Substitutions in a nanobody designed against a bacterial DUF3293 protein

The starting design was a 122-residue nanobody (VHH), modelled against a bacterial DUF3293 domain-containing protein with its three CDRs and part of its framework lying across helices and neighboring loops.

Target sequence: MNPVYFETHFKTPTYIKNWPNEFAIITAYATTGEVWTEERNNQADNNLKSELLKQSGWVERLIGYSPTTGHAEPGWATAISFDIACNIGQLFYQDAIYYVESNQLYVSFCDHRRFKVFVESFQARIESRL

Starting nanobody: EVQVVESGGGLVQPGGSLRLSCAASGFPSTSRMGRLGWYRQAPGNQHERVAIIKRGGSADYPDSVKGRFTISRDNAKNTGYLQMNSLKSEDTAVYYCATVILDEYGNRELYWGQGTQVTVSS

A model of the two together, with the target as the first chain:
């Protein structure tokens, strides 16, 4: 598994008061090594949001970023099961997704290798703003 | 309108076999099917991944069906297939096909079929 998955931090454009006990964090943005137009990334992002809203009544904007490089990618936090999150990630061409369970942040491959690998406490990785 | 239609479901005895088909249509010739997956849902359960196949033919399976089920595709016909062998009562479910349609600009849109019932009963 790529070591960069373990460095990711998160921020929200708006304050989220009550995080679900279990939720996934998924992106549809271009994979590493590809460069997409803003329009193409936005279309993929909107298509992902639409699919997640079919699965859950809780879908919130979350931005994953590297504290080392500052690289940031928009994504979605959504209250769905680990298996459903991996299935959607796989269909949206993502190698991995993040999952939060009882304030513990995990990363996982989306395919048959799917397994929650501990990263850190989610509260230590989320930049909370009021 | 893009349509995704499953067929081939039915009633079969344990140990038997079925072959499901998933046909996609209603998109322009400049678009193509990307990834195609099969998922199933039994009453009271959430969707379970059964198989997924990339356009190039690389396939992925969960342990529950590995060795018994085989996904394949015919890109010229915009059709995917699921060969299910050695069926068990626990395979009883509605089976759904999902596929991604890719346009020439790389935009991706996910479509689901309506489902086909598979019943494995003695």

Numbering runs sequentially along each chain, with no antibody scheme. Every structure here was predicted, and each outcome came from comparing computed interface scores, so nothing was measured.

The nanobody's R35, Y39, I52, V100 and L110 gathered around the target's Q90, L91, F92 and Y93. On one side, D60 in CDR2 hydrogen-bonded to target Q90 and H112. On the other, CDR3 ran along the target helix carrying R40, Q43 and N47. Each round began from the best design so far, the current lead.

Round 1 changed R to K at position 35, D to N at 60 and Y to A at 61, and was computed to be strongly unfavorable. R35 in CDR1 had hydrogen-bonded to the backbone of target Q90 and rested on Y93, D60 had bridged target Q90 and H112, and Y61 had only grazed H112. The variant could not be placed reliably, so there were no new contacts to show which substitution mattered.

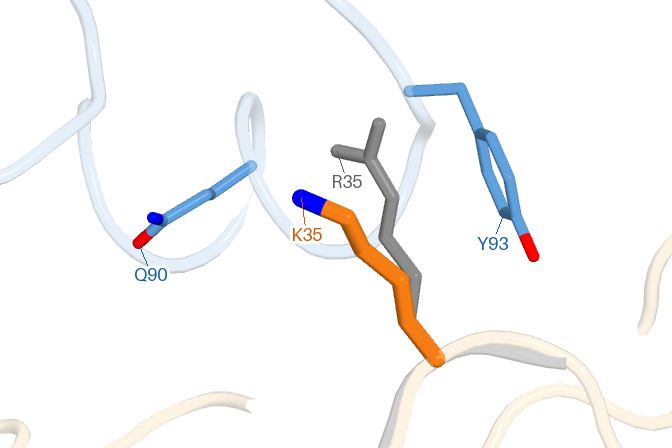
R to K at position 35, overlaid on the earlier pose, with the old side chain gray, the new one orange and target Q90 and Y93 blue. Throughout, dashed lines are the polar contacts of just the one model drawn; the description keeps to bonds found in a majority of the models.

Round 2 combined Y to V at position 61, G to A at 106 and R to Y at 108, and was far inferior by the score. The backbones of G106 and R108 had hydrogen-bonded to target R40 and N47, respectively. No dependable pose emerged. The CDR3 loop may have been disturbed, or Y61 may have supported the nanobody's own fold.

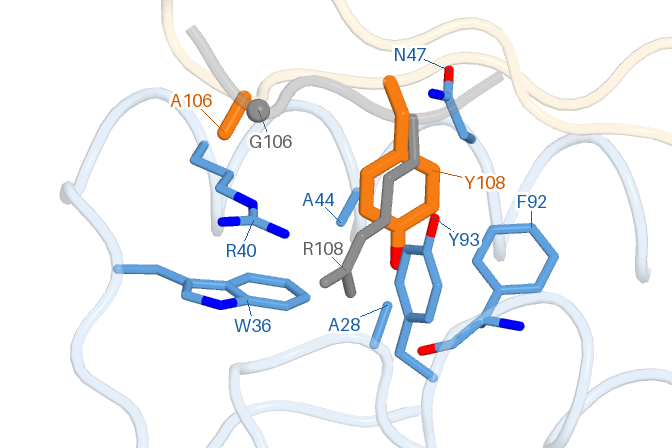
R to Y at position 108 and G to A at 106, near target W36, R40, N47 and Y93.

Round 3 changed N to Y at position 107 and R to H at 108, and was computed to be about neutral. Y107 gave up a hydrogen bond to target Q43 but lay against E39, R40 and Q43. H108 removed an arginine from beside the positively charged target R40 and traded contact with Y93 for A44. Gains and losses may have cancelled, and the starting design stayed the lead.

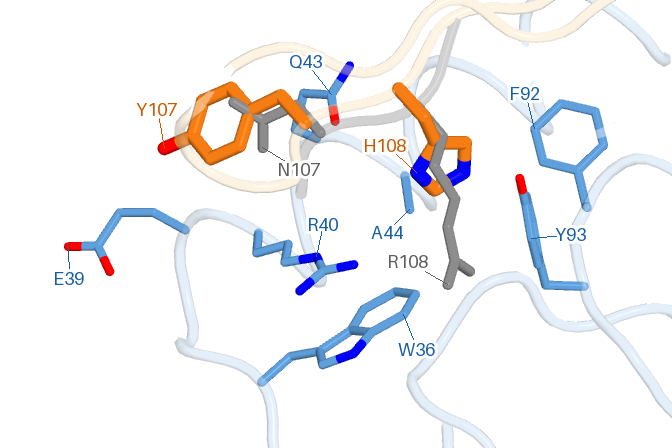
R to H at position 108 and N to Y at 107, near target W36, E39, R40, Q43 and A44.

Round 4 changed M to P at position 33 and R to M at 108, and was superior by the score. Position 33 in CDR1 had no consistent target contact before or after. M108 kept the backbone hydrogen bond to target N47 and settled against F92 and Y93, while the nanobody's V100 eased away from Y93. A flexible, uncharged side chain plausibly suited those aromatic rings and avoided repulsion from target R40, although proline could also have helped by stiffening CDR1. Both substitutions were carried forward.

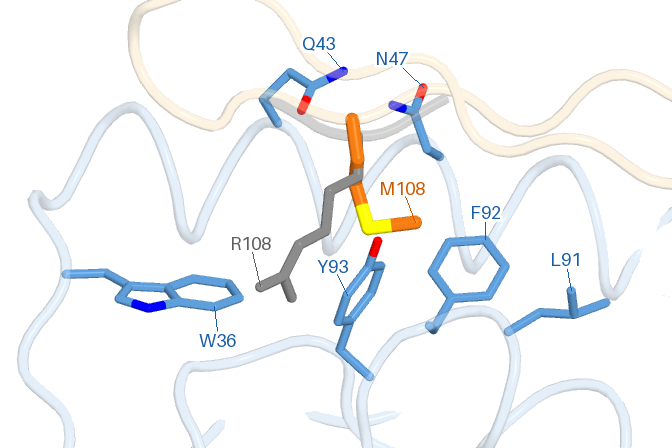
R to M at position 108, among target W36, N47, F92 and Y93.

Round 5 changed G to I at position 34 and L to V at 102, and was computed to be highly unfavorable. Both original residues had merely brushed target Y93, and the variant had no trustworthy placement, so contacts did not explain the result. One possibility is that CDR1 needed glycine's small size or backbone freedom.

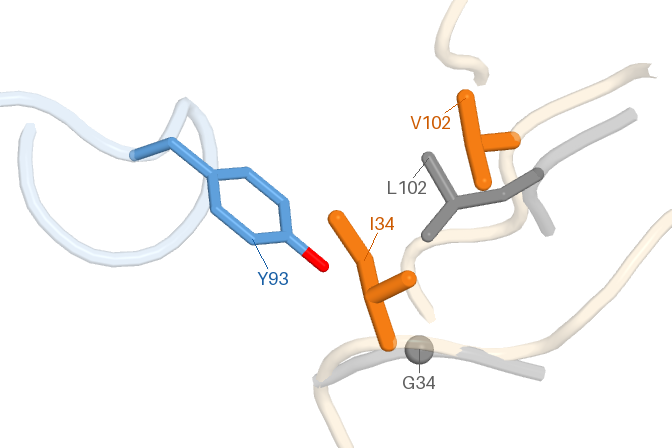
G to I at position 34 and L to V at 102, overlaid on the earlier pose beside target Y93.

Round 6 paired R to N at position 35 with D to Y at 60, and was far inferior to the current lead by the score. Both original residues had hydrogen-bonded to target Q90, and the prediction no longer settled on a pose. A bulky tyrosine may have fitted poorly where the short aspartate met target H112, though the pair could not be separated here.

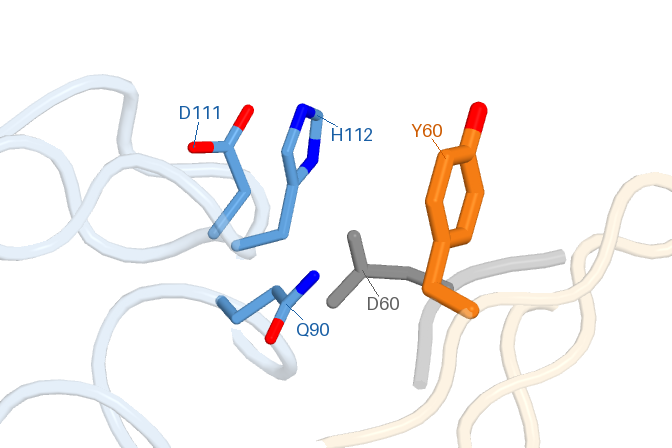
D to Y at position 60, with target Q90, D111 and H112.

Round 7 changed Y to N at position 105 and G to K at 106, and came out roughly level with the current lead. Position 105 only skimmed target R40 in either form. K106 kept the backbone hydrogen bond to R40 and added some packing against it, suggesting that glycine was not essential there. Neither substitution was kept.

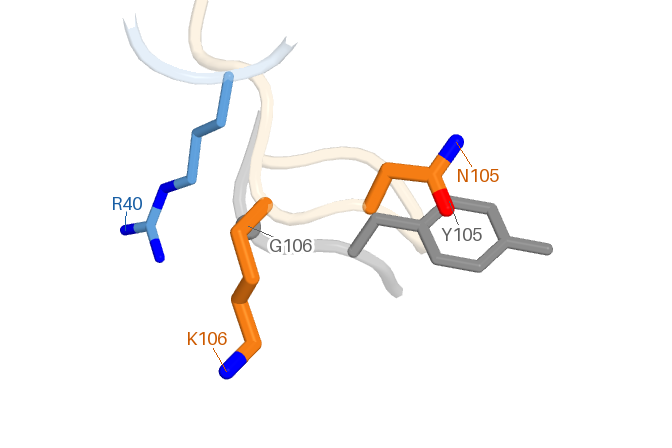
G to K at position 106 and Y to N at 105, beside target R40.

Round 8 changed Y to S at position 105 and E to D at 109, and was computed to be essentially neutral. S105 remained at the fringe of the interface. The shorter D109 hydrogen-bonded to target N47, and the nanobody's V100 regained its packing against target Y93. These added contacts brought no clear benefit, and the lead was unchanged.

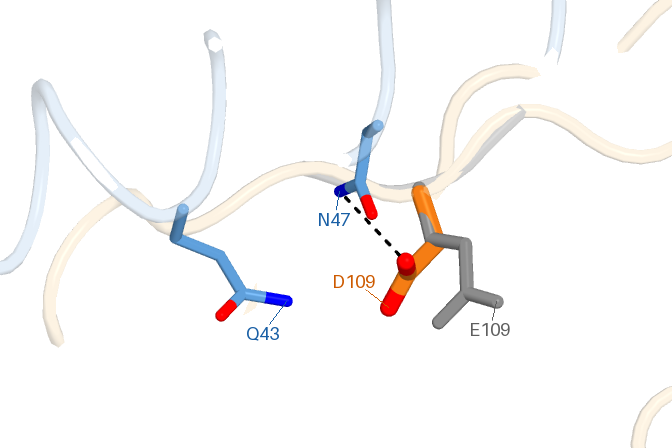
E to D at position 109, with target Q43 and N47.

Round 9 changed D to Q at position 60 and N to A at 107, and was markedly inferior by the score. No credible pose remained. Glutamine is longer than aspartate and uncharged, so it may have failed to reproduce the hydrogen bonds to target Q90 and H112. Alanine also removed most of a side chain that had leaned on target Q43.

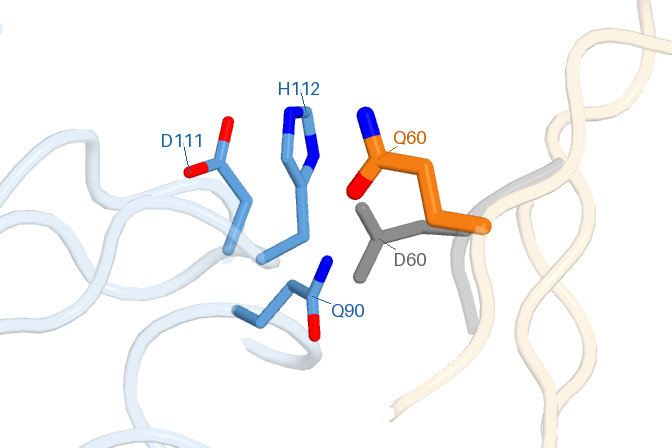
D to Q at position 60, overlaid on the earlier pose with target Q90, D111 and H112.

Round 10 combined D to N at position 60 with V to M at 100, and was computed to be strongly unfavorable. V100 had made only glancing contact with target L91 and Y93, and the variant's placement was uncertain. Asparagine is close to aspartate in size but replaces an acceptor oxygen with a donor group. Those hydrogen bonds to target Q90 and H112 may have required the carboxylate, although crowding by methionine was also possible.

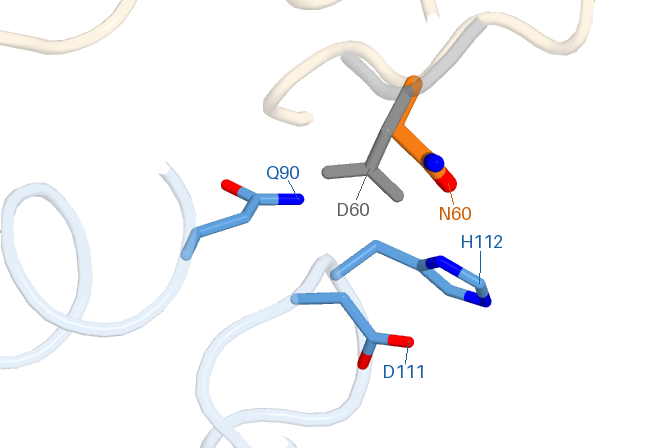
D to N at position 60, overlaid on the earlier pose with target Q90, D111 and H112.

Round 11 changed R to N at position 35, S to E at 58 and L to E at 102, and was computed to be favorable. N35 retained the hydrogen bond to the backbone of target Q90 and the packing against Y93, but its own backbone no longer bonded to Y93. E102 now hydrogen-bonded to that tyrosine and lay against it, a plausible source of the gain. Position 58 made no lasting contact either way. All three entered the lead, and the tolerance of N35 pointed toward Y60 as the likelier problem in round 6.

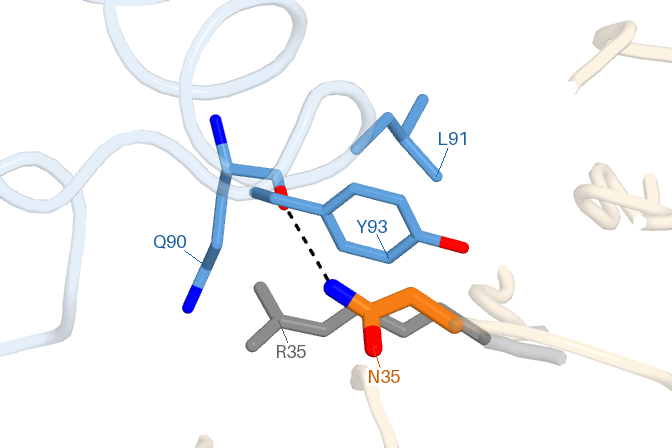
R to N at position 35, with target Q90, L91 and Y93.

Round 12 changed I to E at position 52 and L to I at 110, and was far inferior by the score. I52 had covered target Q90 and L91, while L110 had sat against target E51, L91 and F92. The variant could not be positioned with confidence. Burying a charge against the hydrophobic L91 was a likely cost.

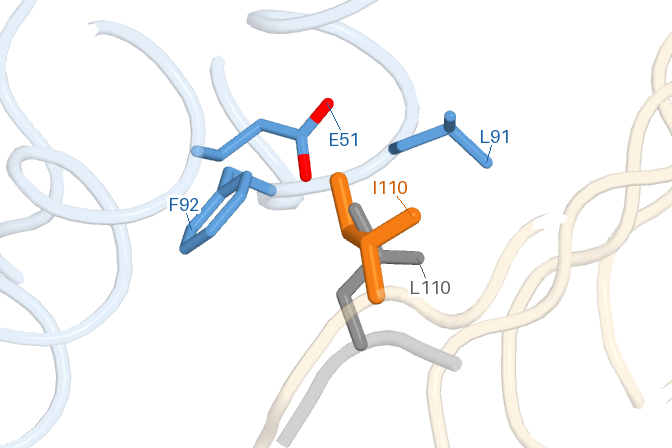
L to I at position 110, with target E51, L91 and F92.

Round 13 changed I to Y at position 52, N to Y at 107 and L to I at 110, and scored about the same as the current lead. Y52 hydrogen-bonded to the backbone of target Q90 but lost contact with L91, while the nanobody's N35 exchanged its bond to Q90 for one to Y93. Y107 again spread over target E39, R40 and Q43, and I110 still met L91 and F92. Nothing was carried forward, but the tolerance of I110 implicated E52 in the previous round.

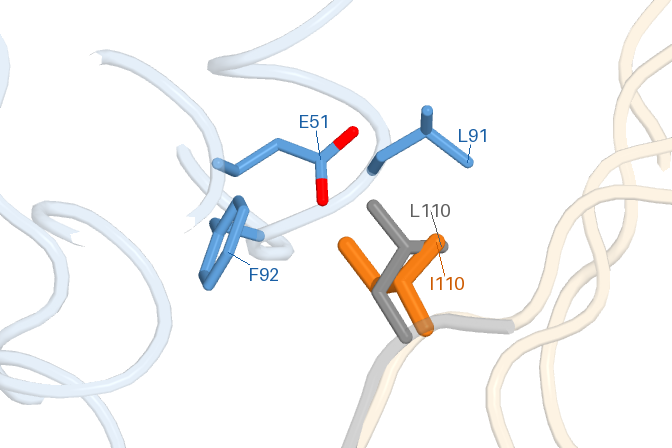
L to I at position 110 in the round 13 variant, beside target E51, L91 and F92.

Round 14 paired D to Y at position 60 with L to V at 110, and was computed to be highly unfavorable. As with every earlier replacement of D60, no reliable pose was found. Disruption of its bonds to target Q90 and H112 was the simplest reading, though valine may also have covered target L91 and F92 less well.

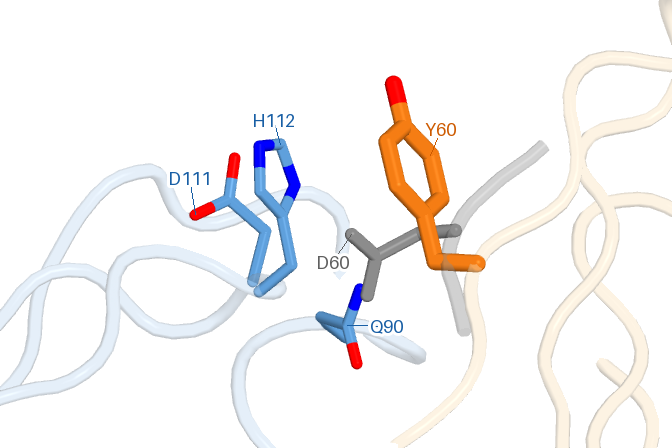
D to Y at position 60 in the round 14 variant, beside target Q90, D111 and H112.

Round 15 changed I to F at position 52 and Y to F at 61, and was superior by the score. F52 kept contact with both target Q90 and L91, and F61 still only grazed target H112. Elsewhere, the nanobody's N35 gained packing and a hydrogen bond at target L91 and recovered its backbone bond to Y93, while its A98 and M108 lost packing against target L91 and F92, respectively. The phenyl ring at 52 may have seated this patch better, but neither substitution was tested alone. Both were kept.

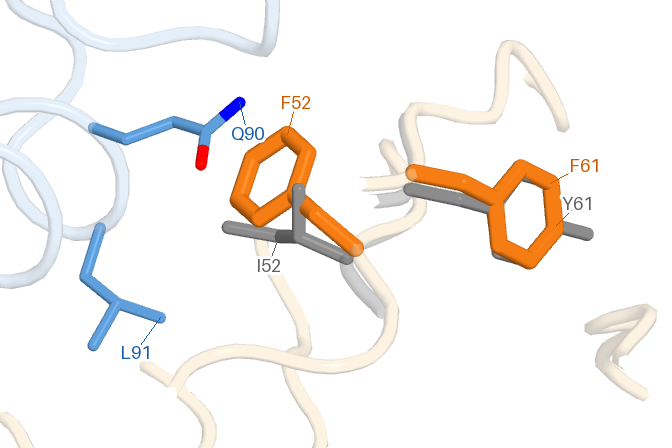
I to F at position 52 and Y to F at 61, with target Q90 and L91.

That variant was the best overall, far superior to the start by the score and with a confidently predicted interface. It carried P33 and M108 from round 4, N35, E58 and E102 from round 11, and F52 and F61 from round 15.

Final nanobody: EVQVVESGGGLVQPGGSLRLSCAASGFPSTSRPGNLGWYRQAPGNQHERVAFIKRGGEADFPDSVKGRFTISRDNAKNTGYLQMNSLKSEDTAVYYCATVIEDEYGNMELYWGQGTQVTVSS

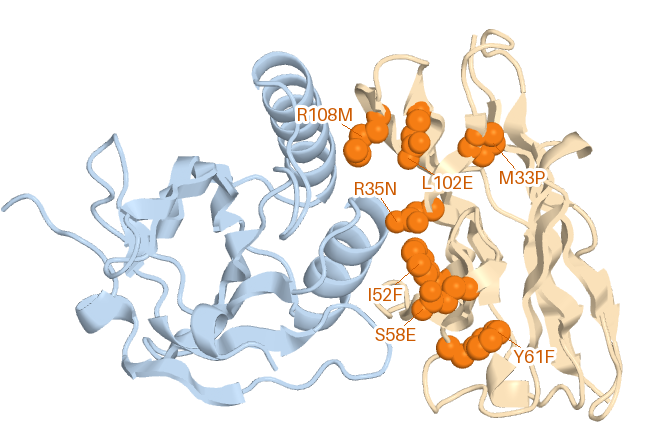
The final complex, with the target pale blue, the nanobody pale orange and side chains that differ from the start as orange spheres.

For this target, the predictions favored a binder that covered Q90 through Y93 with hydrophobic side chains and surrounded them with hydrogen bonds. On the nanobody, that meant Y39, F52, V100, M108 and leucine or isoleucine at 110, with N35 bonding to the target backbone and E102 to target Y93. Framework Q46 and W112 added bonds to target S81 and E51 but were never varied. CDR3 held target R40 and N47 largely through its backbone, and several side chains were tolerated at 105 to 107.

The predictions most consistently favored keeping the nanobody's D60, despite the nearby negative charge of target D111. Every variant that replaced it fared far worse, although each carried other substitutions too. With the same caveat, they argued against a negative charge at binder position 52, a bulky residue at 34 and loss of the aromatic ring at 61.